The target is a YunC family protein from Methanogenium.

Target sequence: MTDEKITIGGEEFVCSIIPAGPVNIVFAANDSGLVGCGAIDVTALAGFGYAAARIRPPDGHTSVATADDLMRGIIKEANPIAEEKGVRVGMTGEEALALLG

Starting nanobody binder (both chains numbered sequentially): QVQLQESGGGLVQPGGSLRLSCAASGSTSNIAYFGWYRQDPGKGRELVALITTSGNTAYAGSVKGRFTISRDNAKNTVYLEMSSLKPEDTAVYYCNALVEESRDDYPRFWGQGTQVTVSS

The predicted pose of the binder on its target:
Amino acid sequence: MTDEKITIGGEEFVCSIIPAGPVNIVFAANDSGLVGCGAIDVTALAGFGYAAARIRPPDGHTSVATADDLMRGIIKEANPIAEEKGVRVGMTGEEALALLG
Amino acid sequence: QVQLQESGGGLVQPGGSLRLSCAASGSTSNIAYFGWYRQDPGKGRELVALITTSGNTAYAGSVKGRFTISRDNAKNTVYLEMSSLKPEDTAVYYCNALVEESRDDYPRFWGQGTQVTVSS
């Protein structure tokens, strides 16, 4: 498990990379919201009032393994709280994080 | 199909201001958002600002407080107001639009770019 700080739109996020058998569970989060890999249950997080979205891997990758994969990935689902902040399907993870910050 | 045309670039002194425009034409009804990116020679494109159809905005940390993105929905035009310009803002600025065609089809369109040069 590793944590690294990333700065998007002048706001800090902590990107966590958690080994899970053949893949990593990867997400970047701060107090305002989270963008994560496909394993993140963004609907459940809406139940806690927390903005969340999940990505598919960037082209040429089979999974999200790194913070760079997360930032270059494409949003495939956003919960209603993230949508209120402007997060939309088709955005990159970086664009979504910039809106959440 | 969406076509984007940037304008407003040029040479400006440090501390100066510029206003970039990006006019969208073609099949513009499903544009989900507009963005401005910039590219230094030898580097990749960097997000500068974005604005969604509902008016949400986001900015790169390096431009926050100095740049303002806005849009005119009636004209399908997005603007980038740039103030307090610095030499490091020198780049080709690209407008882009993300279009939502369907749940699984959200093509992205780019303009040809406009040069901004900040030099004493």

All structures and effects are computed rather than measured, with each outcome drawn from a comparison of predicted interfaces.

The first design introduces Asn56→Ser and Ala58→Thr into the binder's CDR2. Predicted target engagement is greatly reduced relative to the parent, here the starting nanobody. In the parent, Asn56 rests against target Lys85 and Gly86, and Ala58 against target Ala98 and Leu99. The variant cannot be placed reliably, so its contacts are unknown. A branched, polar threonine may suit that nonpolar patch poorly, but either substitution could be responsible.

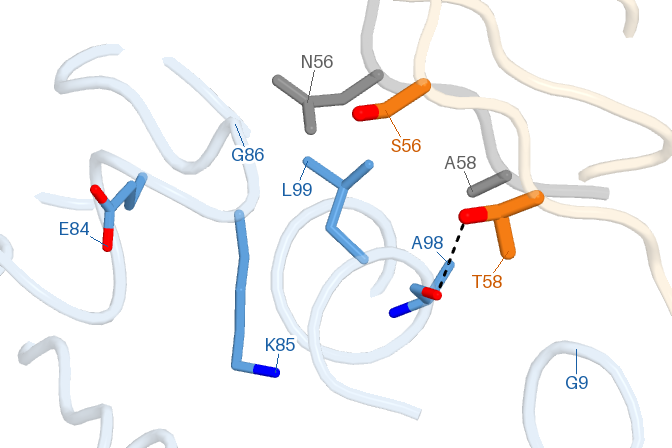
Ala58→Thr and Asn56→Ser near target Lys85, Gly86, Ala98 and Leu99, with old side chains gray, new ones orange and target residues blue. The close-ups each come from a single predicted structure, whose polar contacts are dashed; the text counts only contacts that most of the models share.

The verdict on Tyr33→Ile, in CDR1, with Ala58→Leu is much weaker predicted binding. The parent's Tyr33 lies against target Met91 and Glu95 and hydrogen-bonds to the latter, which isoleucine cannot do. Again no dependable binding mode emerges. Both designs that enlarge Ala58 behave this way, suggesting limited room beside the target helix, although neither isolates that position.

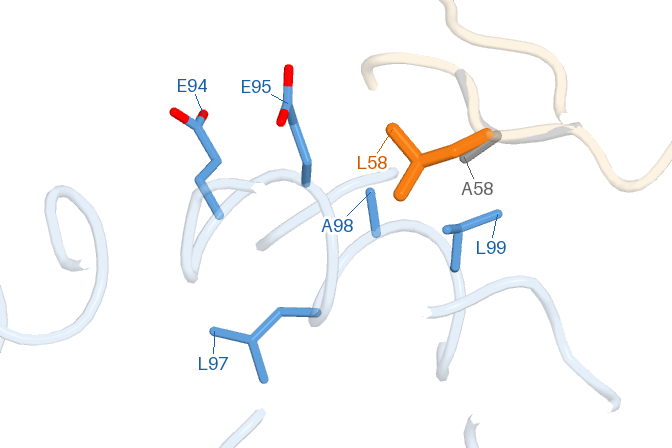
Ala58→Leu near target Glu95, Ala98 and Leu99, with the variant superimposed on the parent's pose.

In the presence of Thr52→Val and Thr57→Tyr, both in CDR2, modelled binding appears enhanced. Thr52 touches only target Gly86, whereas valine, similar in shape but nonpolar, also reaches target Arg88 and Leu99. Position 57 only grazes Leu99 before and after. Binder Ser54 gains a hydrogen bond to Arg88, and binder Asn56 bonds to the target backbone at Glu84 and Lys85. The loop seems to seat more closely, and both substitutions pass into the new parent.

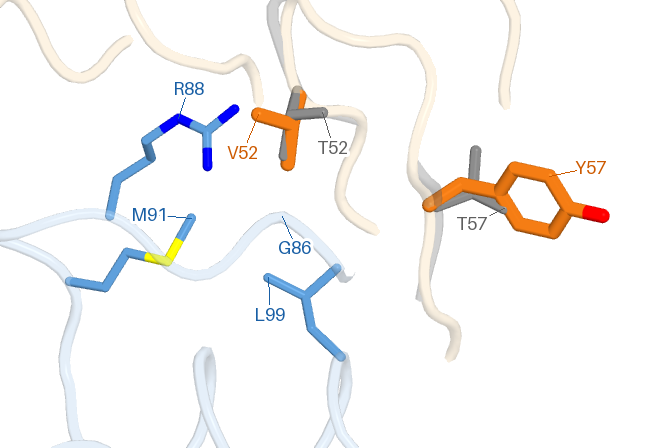
Thr52→Val and Thr57→Tyr with target Gly86, Arg88, Met91 and Leu99.

In a word, the prediction for Tyr33→Met with Asn56→Lys is better. Methionine gives up the hydrogen bond to target Glu95 but still lies against it and Met91, while binder Leu98 in CDR3 gains contact with Met91. Lysine stays against target Lys85 and Gly86 without asparagine's backbone bonds, and binder Ser54 loses its bond to Arg88. Improved nonpolar packing around Met91 may outweigh these polar losses. This design becomes the parent.

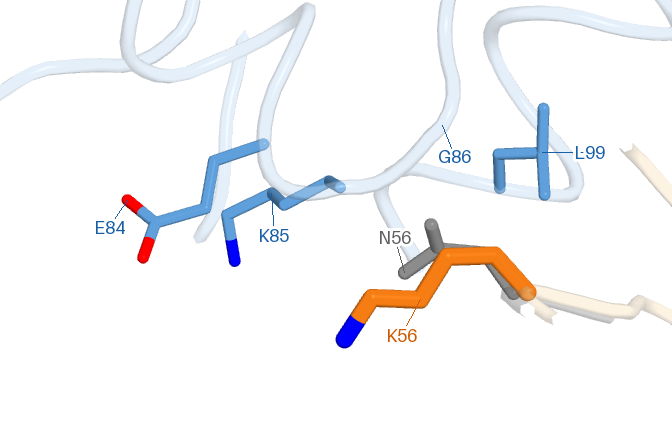
Asn56→Lys beside target Glu84, Lys85 and Gly86.

After Val52→Leu and Leu98→Met, the binder is expected to bind more loosely. Leu52 adds target Met91 to the Gly86 contact that valine makes in this parent, and Met98 covers target Gly90 and Met91 as leucine does. However, binder Met33 loses target Glu95 and binder Lys56 loses Gly86. The longer side chains may displace their neighbours, and neither is kept.

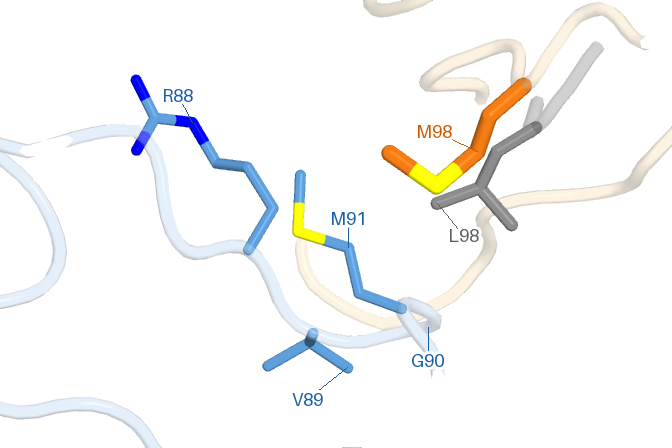
Leu98→Met facing target Val89, Gly90 and Met91.

For the Tyr57→Arg and Arg108→Asp variant, predicted binding strength shrinks sharply. Arg108, in CDR3, forms a salt bridge with target Glu95. Aspartate carries the same charge as that glutamate and makes no stable contact, while Arg57 loses tyrosine's marginal touch on target Leu99. Binder Lys56 shifts from Gly86 to Leu99, and binder Leu47 and Ala58 lose Glu95 and Leu99, respectively. The charge reversal is the likelier cause, though it is not tested alone.

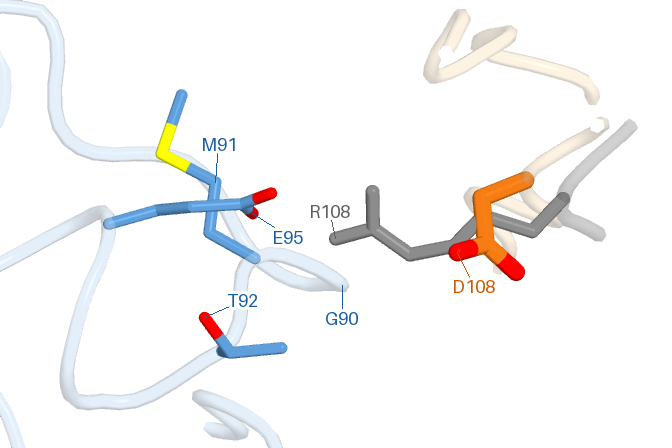
Arg108→Asp near target Gly90, Met91 and Glu95.

With Leu50→Gly and Tyr106→Leu, computed target engagement falls far below the parent's. Leu50, in CDR2, covers target Glu95 and Leu99, and glycine, lacking a side chain, probably leaves a gap there. In CDR3, Tyr106 lies on target Val89 and Gly90, whereas leucine meets Arg88 and Val89. Binder Lys56 also loses Gly86. New bonds from binder Arg103 to target Glu83 and Arg88 do not compensate.

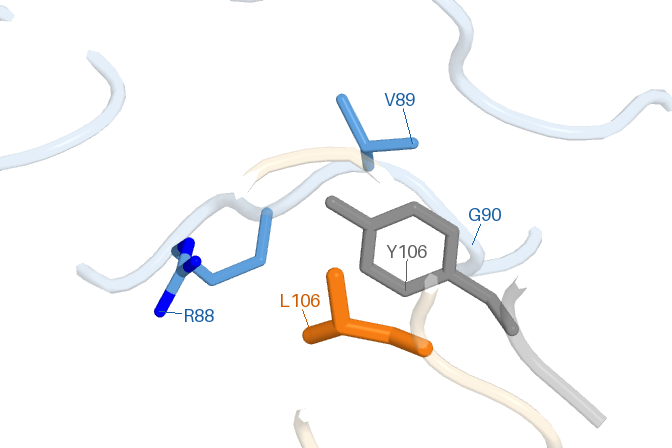
Tyr106→Leu beside target Arg88, Val89 and Gly90.

The computed verdict on Thr53→Asp with Ser54→Asn is improved binding. Thr53 has no lasting contact, and Ser54 only brushes target Arg88. Aspartate now forms a salt bridge with that arginine, and the longer amide side chain of asparagine accompanies a hydrogen bond to the backbone of target Glu84. Binder Val52 also gains target Met91. The pair appears to secure CDR2 where the target helix runs into a loop, and this design becomes the parent.

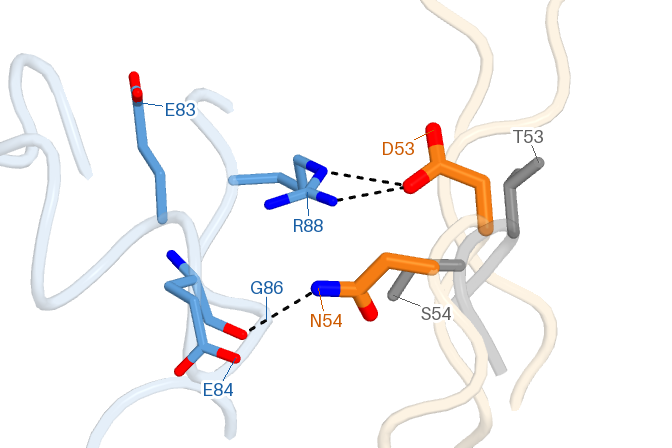
Ser54→Asn and Thr53→Asp with target Glu84, Gly86 and Arg88.

With Met33→Ile and Asn54→Gln present, modelled binding appears diminished. The shorter, branched isoleucine keeps target Met91 but no longer reaches Glu95. Glutamine has asparagine's amide on a longer chain, yet loses the bond to the target Glu84 backbone, and binder Val52 loses Met91. Side-chain length may therefore matter at both sites. The parent is retained.

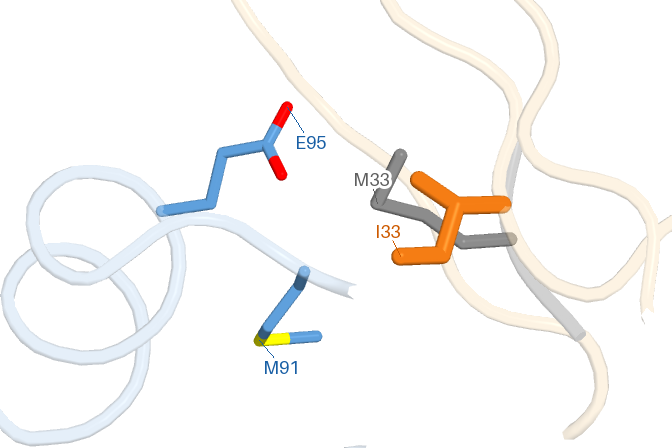
Met33→Ile facing target Met91 and Glu95.

Asp53→His with Lys56→Leu is best summed up as worse in the prediction. Histidine lacks the negative charge and trades the salt bridge to target Arg88 for a glancing contact. Leucine keeps target Lys85 but not Gly86. Binder Asn54 and Val52 also lose their contacts with Glu84 and Met91, consistent with a general loosening of CDR2.

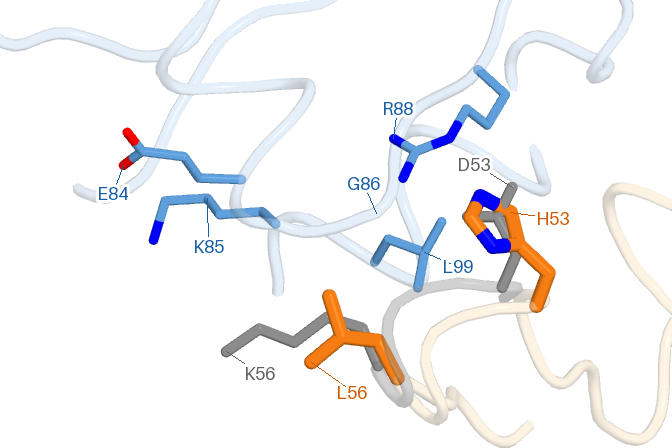
Lys56→Leu and Asp53→His near target Lys85, Gly86 and Arg88.

After Met33→Tyr and Asn54→Tyr, the binder is predicted to bind far more loosely. Tyr33 restores the hydrogen bond to target Glu95 and still touches Met91, but binder Val52 and Leu98 both lose Met91. Tyr54 makes no stable contact in place of the Glu84 backbone bond, and binder Lys56 sits near the like-charged target Arg88. One recovered hydrogen bond apparently cannot offset these changes.

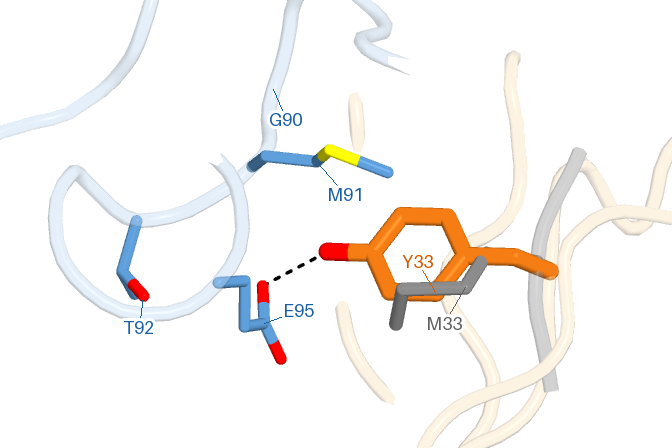
Met33→Tyr with target Gly90, Met91 and Glu95.

For the Lys56→His and Tyr106→Pro variant, predicted binding strength persists at about the parent's level. Histidine keeps target Lys85 and exchanges the Gly86 contact for a hydrogen bond to the Glu84 backbone. Proline covers target Val89 and Gly90 as tyrosine does, suggesting that this contact needs no aromatic ring. Binder Asp105 gains a salt bridge with target Arg56. With no net advantage, the parent stays.

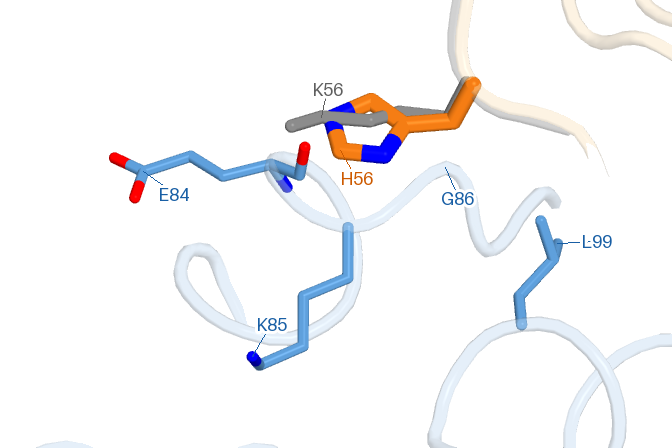
Lys56→His beside target Glu84, Lys85 and Gly86.

The predicted effect of Val52→Asp with Tyr106→His is a large reduction in target engagement. Valine fits among target Gly86, Arg88, Met91 and Leu99, and aspartate replaces all that packing with a salt bridge to Arg88. His106 bonds to the target Val89 backbone but loses Gly90, and binder Asn54 loses its Glu84 bond. A charge that appears useful at position 53 is probably costly in the more nonpolar site next door.

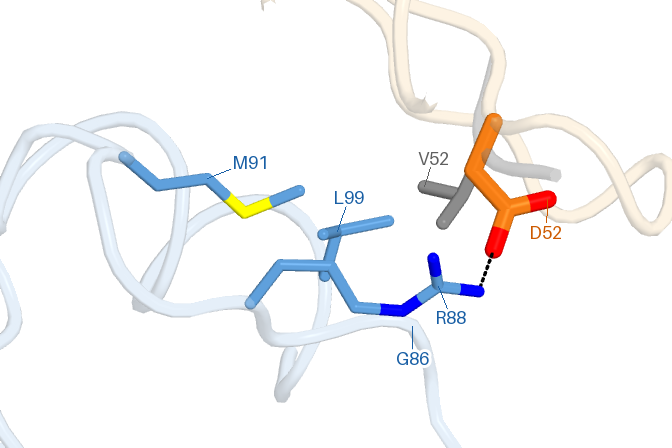
Val52→Asp among target Gly86, Arg88, Met91 and Leu99.

For Asn54→His with Arg108→Trp, the verdict is greatly reduced predicted binding. His54 fails to keep the bond to the target Glu84 backbone. Tryptophan preserves arginine's hydrogen bond to the target Gly90 backbone and lies against Met91 and Glu95, but cannot form the salt bridge. Binder Met33 and Val52 both lose Met91, possibly crowded out by the large ring.

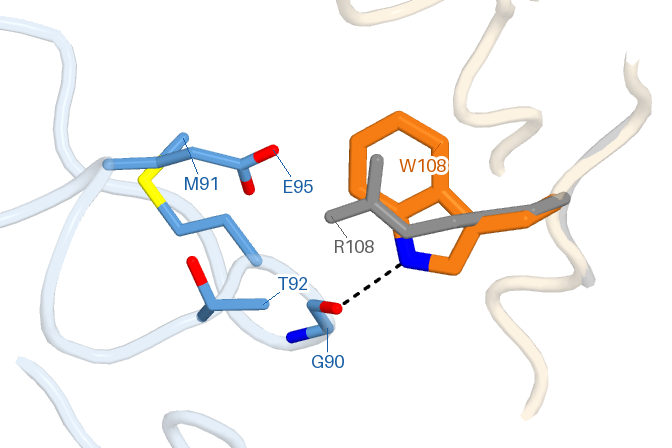
Arg108→Trp near target Gly90, Met91 and Glu95.

In the presence of Met33→Trp and Lys56→Trp, modelled binding appears severely diminished. Trp33 touches target Met91 and Glu95 as methionine does, although binder Leu98 loses Met91. Trp56 keeps target Lys85 and trades Gly86 for packing and a backbone hydrogen bond at Glu84. These contacts do not explain so large a drop, though the bulk of two tryptophans may strain the fit.

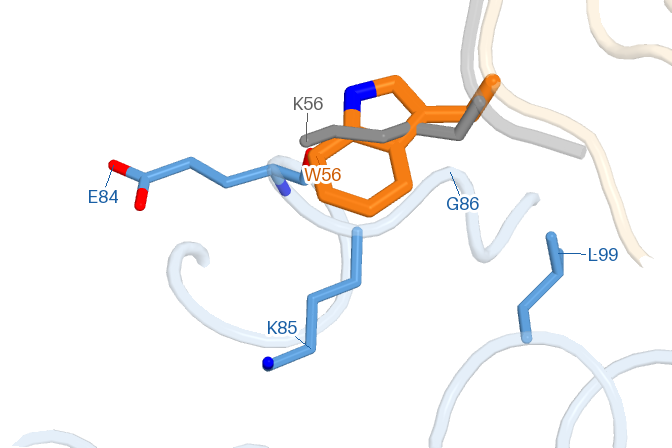
Lys56→Trp beside target Glu84, Lys85 and Gly86.

The one-word prediction for Met33→Tyr with Asn54→Arg is worse. Tyr33 again hydrogen-bonds to target Glu95, while Arg54 loses the Glu84 backbone bond and finds no stable partner. Binder Val52 loses target Arg88, Met91 and Leu99, and binder Lys56 again approaches the positive Arg88. The decline is smaller than with Met33→Tyr and Asn54→Tyr, so in this background arginine is the better tolerated of the two at position 54.

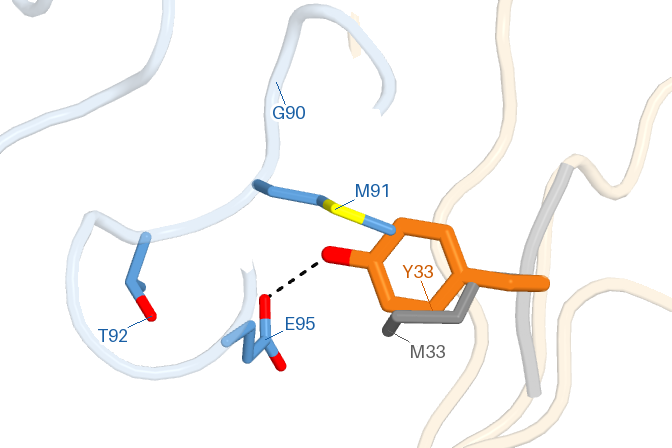
Met33→Tyr shown against target Met91, Thr92 and Glu95.

The best design overall is the eighth, which carries Tyr33→Met, Thr52→Val, Thr53→Asp, Ser54→Asn, Asn56→Lys and Thr57→Tyr. Its interface is modelled with confidence, and its predicted binding is far better than the starting nanobody's.

Final sequence: QVQLQESGGGLVQPGGSLRLSCAASGSTSNIAMFGWYRQDPGKGRELVALIVDNGKYAYAGSVKGRFTISRDNAKNTVYLEMSSLKPEDTAVYYCNALVEESRDDYPRFWGQGTQVTVSS

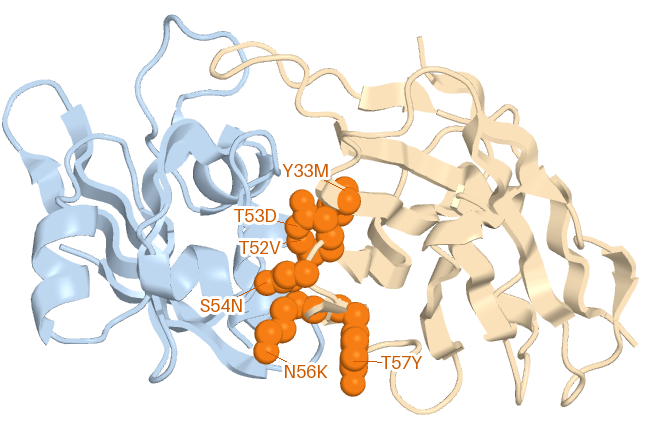
The final complex, with the target pale blue, the binder pale orange and side chains that differ from the start as orange spheres.

The predictions favor a binder that packs closely around target Met91 and Leu99 and pairs with the charges on either side. Because every design changes two residues, preferences at single positions remain inferences. The packing comes from moderately sized nonpolar binder residues: flexible methionine at 33, leucine at 50 and 98, valine at 52 and a small alanine at 58. Target Glu95 is best met by binder Arg108, supported by framework Tyr37 and Leu47, and target Arg88 by binder Asp53. Of the residues tried at binder position 54, only asparagine bonds to the target Glu84 backbone. Binder Lys56 and Tyr106 cover target Lys85–Gly86 and Val89–Gly90, with histidine and proline tolerated together in their place, while framework Lys64 holds target Gly9.

The predictions disfavor removing either salt bridge, placing a charge at binder position 52, stripping the side chain from 50, enlarging 54 or 58, and putting large aromatic rings at 33 or 108. New polar bonds tend not to pay when they come at the expense of the packing around target Met91.